Target, a tetratricopeptide repeat protein from Enterobacterales: MLYKNGLLKDARCDKIMDLLNSSAQKDFELAYLNIGNLYSTGECVNRDMHEAVIWWEKASIKNNGQAEFNLAGAYMRGDGVFPDSGMADIYLKKSCSHGYAGACDLLKNNIHY

Starting binder, a nanobody (VHH): QVQLVESGGGLVQAGGSLRLSCGASGTTSRIDIMGWYRQASGKQRELVASISSGGLIKYADSVKGRFTISRDNAKNTVYLQMNSLKPEDTAVYYCKALLWRIGSFSVYWGQGTQVTVSS

The site was a largely helical surface of the target, with nonpolar Phe69, Met76 and Leu106, positively charged Arg77, and loop residues including Pro83, Tyr100 and Tyr113. Residues are numbered sequentially along each chain, not by an antibody scheme. All structures and binding changes here were computed, not measured in the lab. Each candidate carried one substitution and was compared with the current lead, initially the starting binder.

## Candidate 1: CDR2 position 52

With leucine in place of Ser52, the predicted binding verdict was unfavorable. The serine had rested against target Met76 and hydrogen-bonded to its backbone. Leucine is bulkier and has no hydroxyl to make that bond, which may explain why the variant could not be placed reliably.

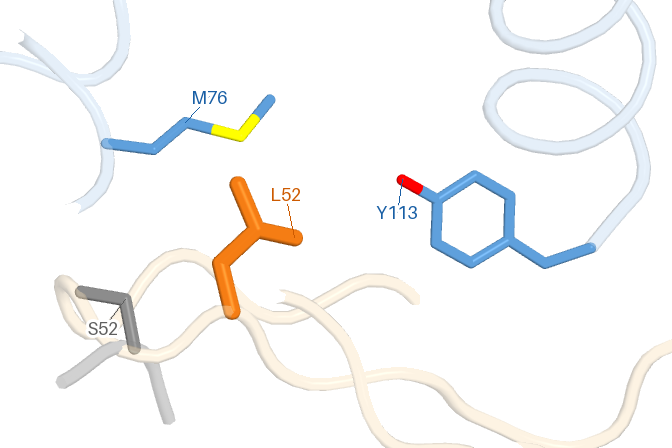
Leucine in place of Ser52 near target Met76 and Tyr113, with the old side chain gray, the new one orange and target residues blue. In every panel, a dashed line is a polar contact in that particular model; the description keeps to bonds found in a majority of the models.

## Candidate 2: CDR2 position 50

Aspartate in place of Ser50 lowered predicted affinity. The serine had only grazed target Tyr113, yet the variant's binding geometry was uncertain. There may have been too little room for a larger polar group.

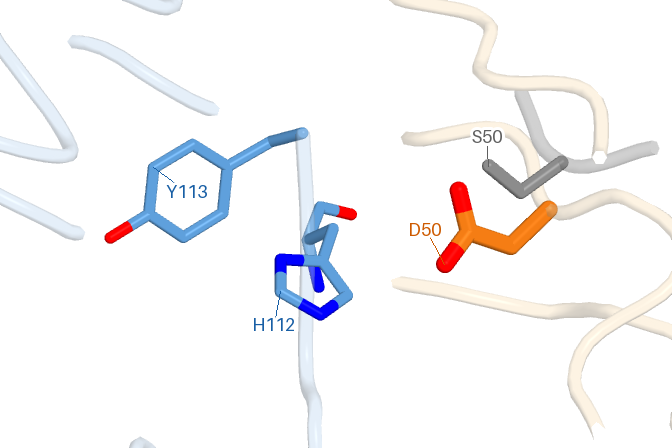
Aspartate in place of Ser50, with target His112 and Tyr113.

## Candidate 3: CDR2 position 53

The computed binding verdict worsened with glutamine in place of Ser53. The serine had lain at the fringe of target Arg77, and the longer amide yielded no dependable complex. So faint an original contact did not explain the loss.

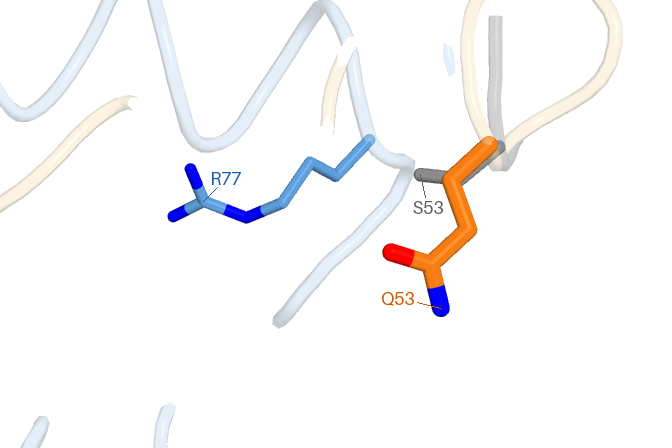
Glutamine in place of Ser53, with target Arg77.

## Candidate 4: CDR3 position 104

Predicted affinity was essentially unchanged with threonine in place of Ser104. The serine's backbone had hydrogen-bonded to target Tyr100, whereas threonine merely brushed Tyr100 and neighboring Phe69. That bond therefore seemed dispensable. Without a gain, the substitution was not kept.

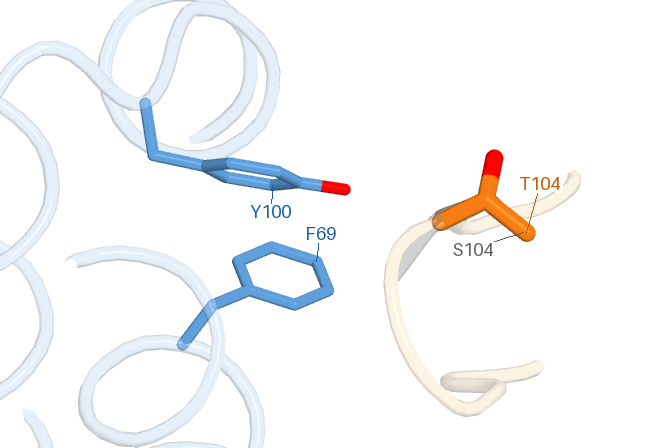
Threonine in place of Ser104, with target Phe69 and Tyr100.

## Candidate 5: CDR2 position 53

Aspartate in place of Ser53 was predicted to destabilize the complex. The serine's slight contact with target Arg77 might suggest an opening for a salt bridge, but no convincing arrangement emerged. An opposite charge nearby is not enough, since the groups must also meet at a workable distance and angle.

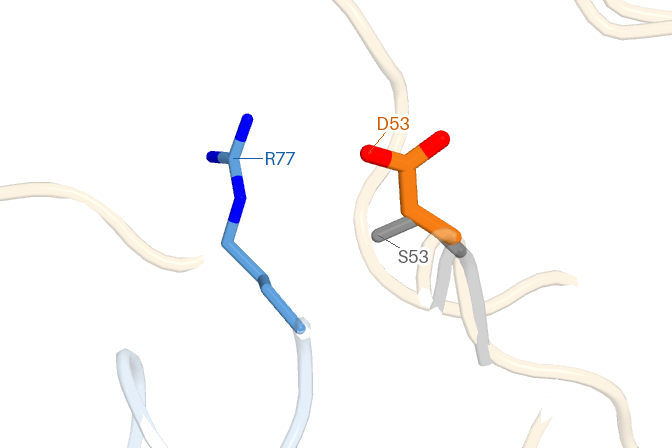
Aspartate in place of Ser53, with target Arg77.

## Candidate 6: CDR3 position 100

Relative to the current lead, glycine in place of Trp100 was predicted to be detrimental to binding. The tryptophan had nestled against target Phe69, Ala72, Gly73, Met76, Leu92 and Leu106, and hydrogen-bonded to the backbone of Phe69. Its indole ring suited this patch, offering a broad nonpolar face and a hydrogen bond donor. Glycine offers neither, and the loss of this apparent anchor left the binder without a well-defined position.

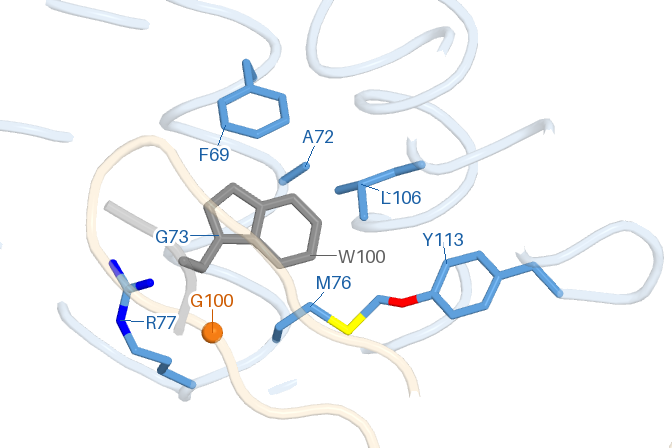
Glycine in place of Trp100, with target Phe69, Ala72, Gly73, Met76, Arg77, Leu106 and Tyr113.

## Candidate 7: CDR2 position 54

For phenylalanine in place of Gly54, the modelled binding verdict was unfavorable. The glycine had come close enough to target Arg77 for their backbones to hydrogen-bond. The variant had no trustworthy fit, plausibly because the ring blocked that approach or the loop needed glycine's backbone freedom.

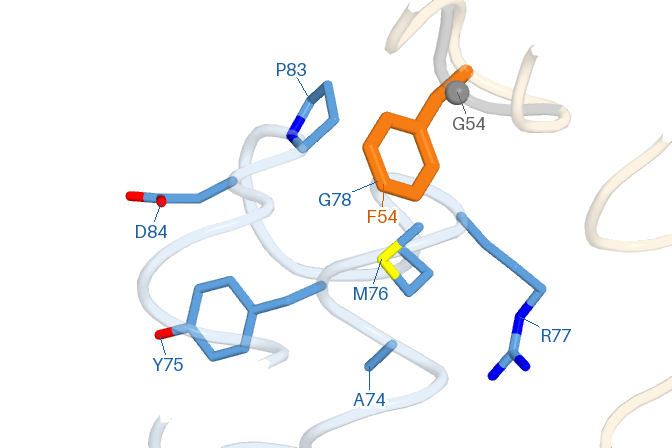
Phenylalanine in place of Gly54, laid onto the earlier design's pose, with target Tyr75, Met76, Arg77, Gly78 and Pro83.

## Candidate 8: CDR3 position 102

Tryptophan in place of Ile102 lowered the expected affinity. Isoleucine had lightly touched target Asn37, Ser40, Thr41 and Asn70, all of them polar. A large aromatic ring was probably a poor match in both size and chemistry, and its placement remained unresolved.

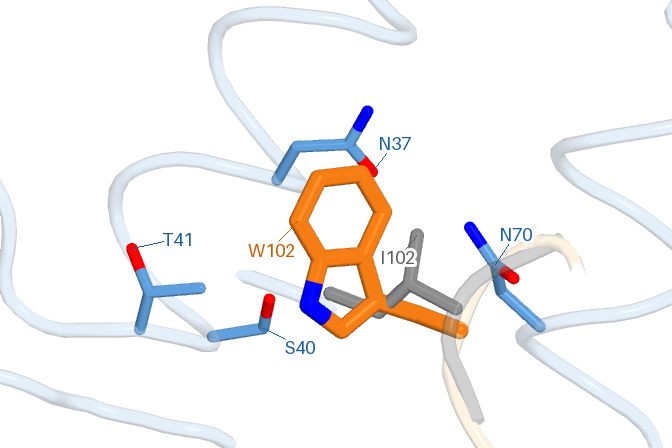
Tryptophan in place of Ile102, with target Asn37, Ser40, Thr41 and Asn70.

## Candidate 9: CDR2 position 53

With tyrosine in place of Ser53, the predicted binding verdict worsened. Aromatic rings can stack against arginine, but the serine's glancing contact with target Arg77 gave way to an uncertain complex. Amide, acid and aromatic replacements had now all fared worse, suggesting that serine's small size or its effect on loop shape mattered.

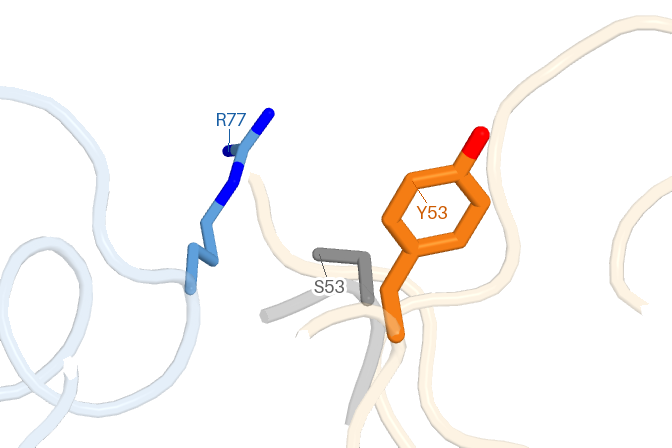
Tyrosine in place of Ser53, with target Arg77.

## Candidate 10: CDR3 position 107

Computed affinity stayed about the same with tyrosine in place of Val107. Valine had made no consistent contact with the target, and tyrosine only just reached target Asn109. The position seemed peripheral enough to accept a ring without benefiting, and valine stayed.

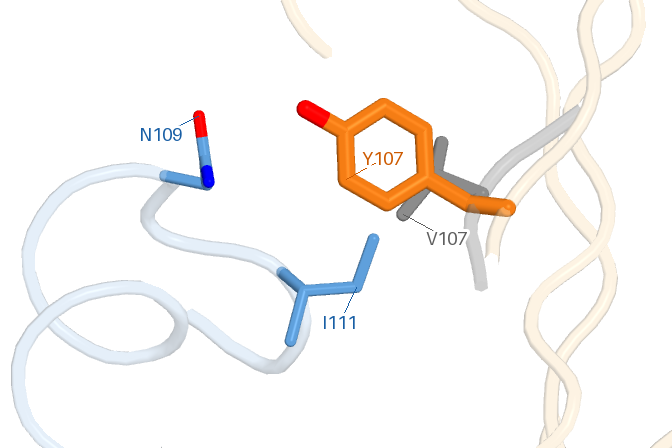
Tyrosine in place of Val107, with target Asn109 and Ile111.

## Candidate 11: CDR1 position 32

Glutamate in place of Asp32 destabilized the modelled complex. The aspartate had leaned against target Arg77 and formed a salt bridge with it. Glutamate kept the charge but added a methylene group, and no reliable binding mode was found. The extra length may have been hard to accommodate beside the arginine.

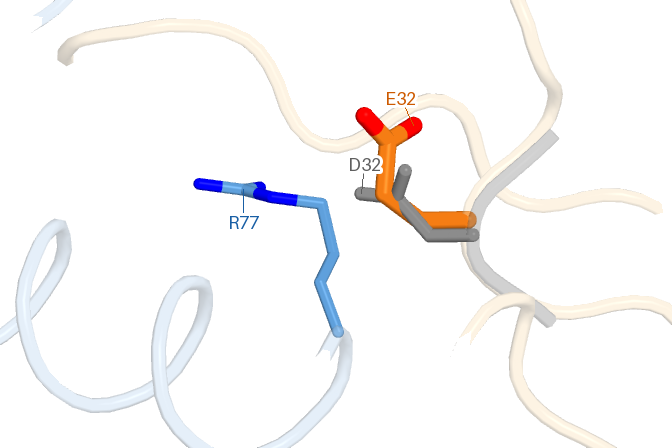
Glutamate in place of Asp32, with target Arg77.

## Candidate 12: CDR2 position 56

Glutamate in place of Leu56 was expected to be detrimental to binding, relative to the current lead. Leucine had covered target Met76, Pro83, Asp84 and Ser85. Glutamate would exchange that nonpolar packing for a negative charge near Asp84, and either effect could explain why the variant found no settled orientation.

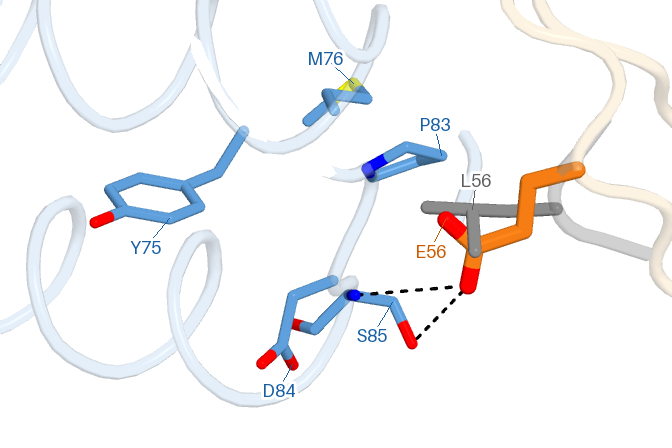
Glutamate in place of Leu56, with target Tyr75, Met76, Pro83, Asp84 and Ser85.

## Candidate 13: CDR3 position 102

With threonine in place of Ile102, the predicted binding verdict was favorable. Where isoleucine had only skimmed the polar patch, threonine packed against target Asn37 and hydrogen-bonded to target Ser40. It keeps isoleucine's branching but is smaller and carries a hydroxyl, which apparently suited this patch better than isoleucine or tryptophan had. The gain came even though binder Ser104 lost its backbone bond to target Tyr100. This candidate became the current lead.

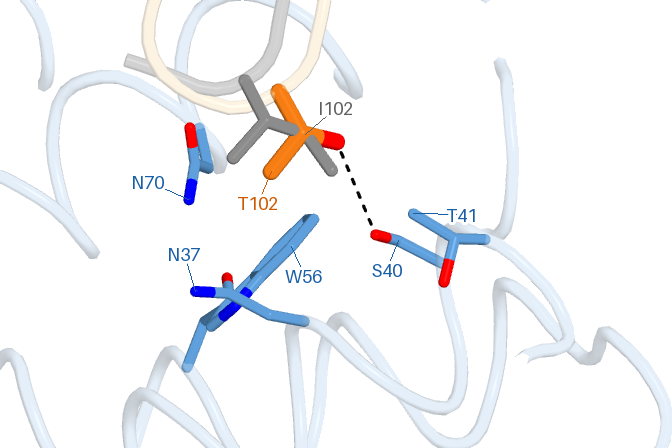
Threonine in place of Ile102, with target Asn37, Ser40, Thr41, Trp56 and Asn70.

## Candidate 14: CDR2 position 50

Asparagine in place of Ser50 lowered modelled affinity. In the current lead, the serine had sat just within reach of target His112 and Tyr113, while the variant's placement was doubtful. Because neutral asparagine fared worse, as aspartate had, size or shape was a likelier cause than charge.

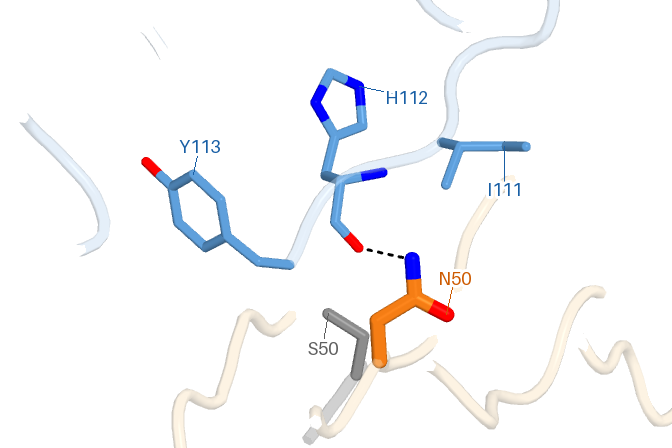
Asparagine in place of Ser50, with target Ile111, His112 and Tyr113.

## Candidate 15: CDR3 position 105

The computed binding verdict improved with tyrosine in place of Phe105. Phenylalanine had lain against target Phe69, Gly102, Asp105 and Leu106, and tyrosine retained that packing except with Asp105. Its hydroxyl may have suited the polar rim of this nonpolar patch, although the contacts showed no new bond to explain the gain. Tyr105 joined Thr102 in the current lead.

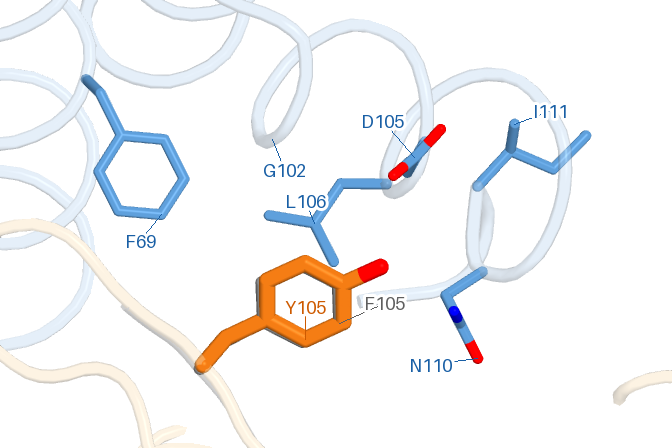
Tyrosine in place of Phe105, with target Phe69, Gly102, Asp105, Leu106, Asn110 and Ile111.

## Candidate 16: CDR1 position 32

Predicted affinity improved greatly with serine in place of Asp32. Serine still packed against target Arg77 but gave up the aspartate's salt bridge, so the contacts alone did not account for the gain. Since the longer glutamate had fared worse, a compact side chain may have fitted best here. A salt bridge can also fail to repay the cost of stripping water from its charges. Ser32 was carried into the current lead.

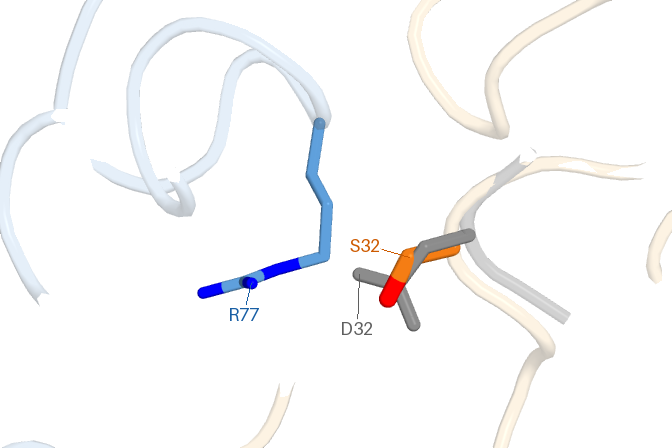
Serine in place of Asp32, with target Arg77.

## Candidate 17: CDR3 position 107

Isoleucine in place of Val107 left the predicted stability of the complex about the same. Valine had by now made a faint contact with target Asn110, and isoleucine made an equally faint one with target Ile111. As with tyrosine, the added bulk apparently found little to grip, and the substitution was not kept.

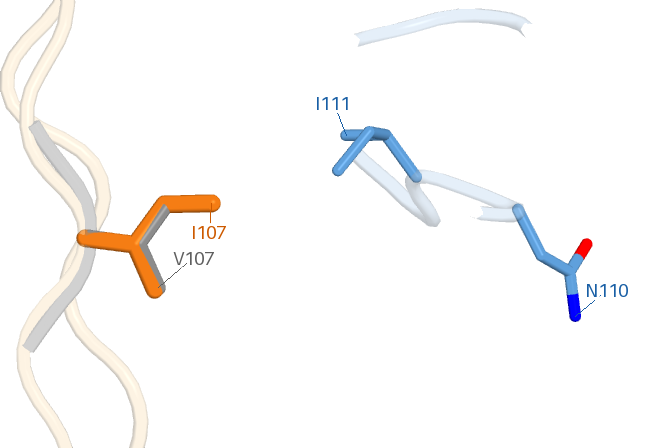
Isoleucine in place of Val107, with target Asn110 and Ile111.

## The resulting design

The best design overall combined Ser32, Thr102 and Tyr105: QVQLVESGGGLVQAGGSLRLSCGASGTTSRISIMGWYRQASGKQRELVASISSGGLIKYADSVKGRFTISRDNAKNTVYLQMNSLKPEDTAVYYCKALLWRTGSYSVYWGQGTQVTVSS

Its predicted binding was far better than the starting binder's, and its interface was modelled with confidence. In this complex, binder Tyr105 hydrogen-bonded to target Asp105, a possible role for the added hydroxyl. Binder Trp100 also reached target Tyr113 and made a backbone hydrogen bond to target Arg77.

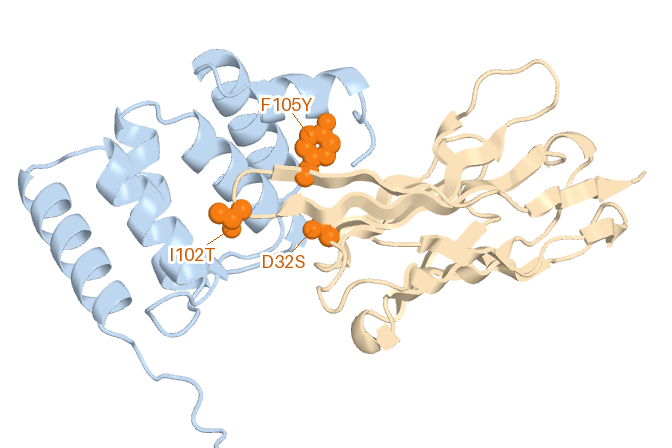
The whole final complex, with the target pale blue, the binder pale orange and the side chains that differ from the start as orange spheres.

## What this target wants

The predictions favored an aromatic core in CDR3: binder Trp100 on the nonpolar patch around target Phe69, Met76 and Leu106, with Tyr105 alongside, its hydroxyl available to target Asp105. Binder position 102 did best with small, polar threonine facing target Asn37 and Ser40. The backbone of binder Gly103 added hydrogen bonds to target Asn70 and Tyr100.

Around target Met76 and Arg77, the predictions favored small binder residues, namely serine at 32, 52 and 53 and glycine at 54, with nonpolar leucine at 56. Serine was also preferred at 50, near target His112 and Tyr113. Binder Ile33 and framework Leu47 contributed packing but were never varied, while positions 104 and 107 tolerated the substitutions tried without gaining from them.

The predictions argued against removing the binder's Trp100 ring, enlarging positions 50 and 52 to 54, placing a bulky aromatic at 102, or putting an acid at 56. They also discouraged pursuing target Arg77 by charge alone, since serine outperformed every acidic residue tried at binder positions 32 and 53.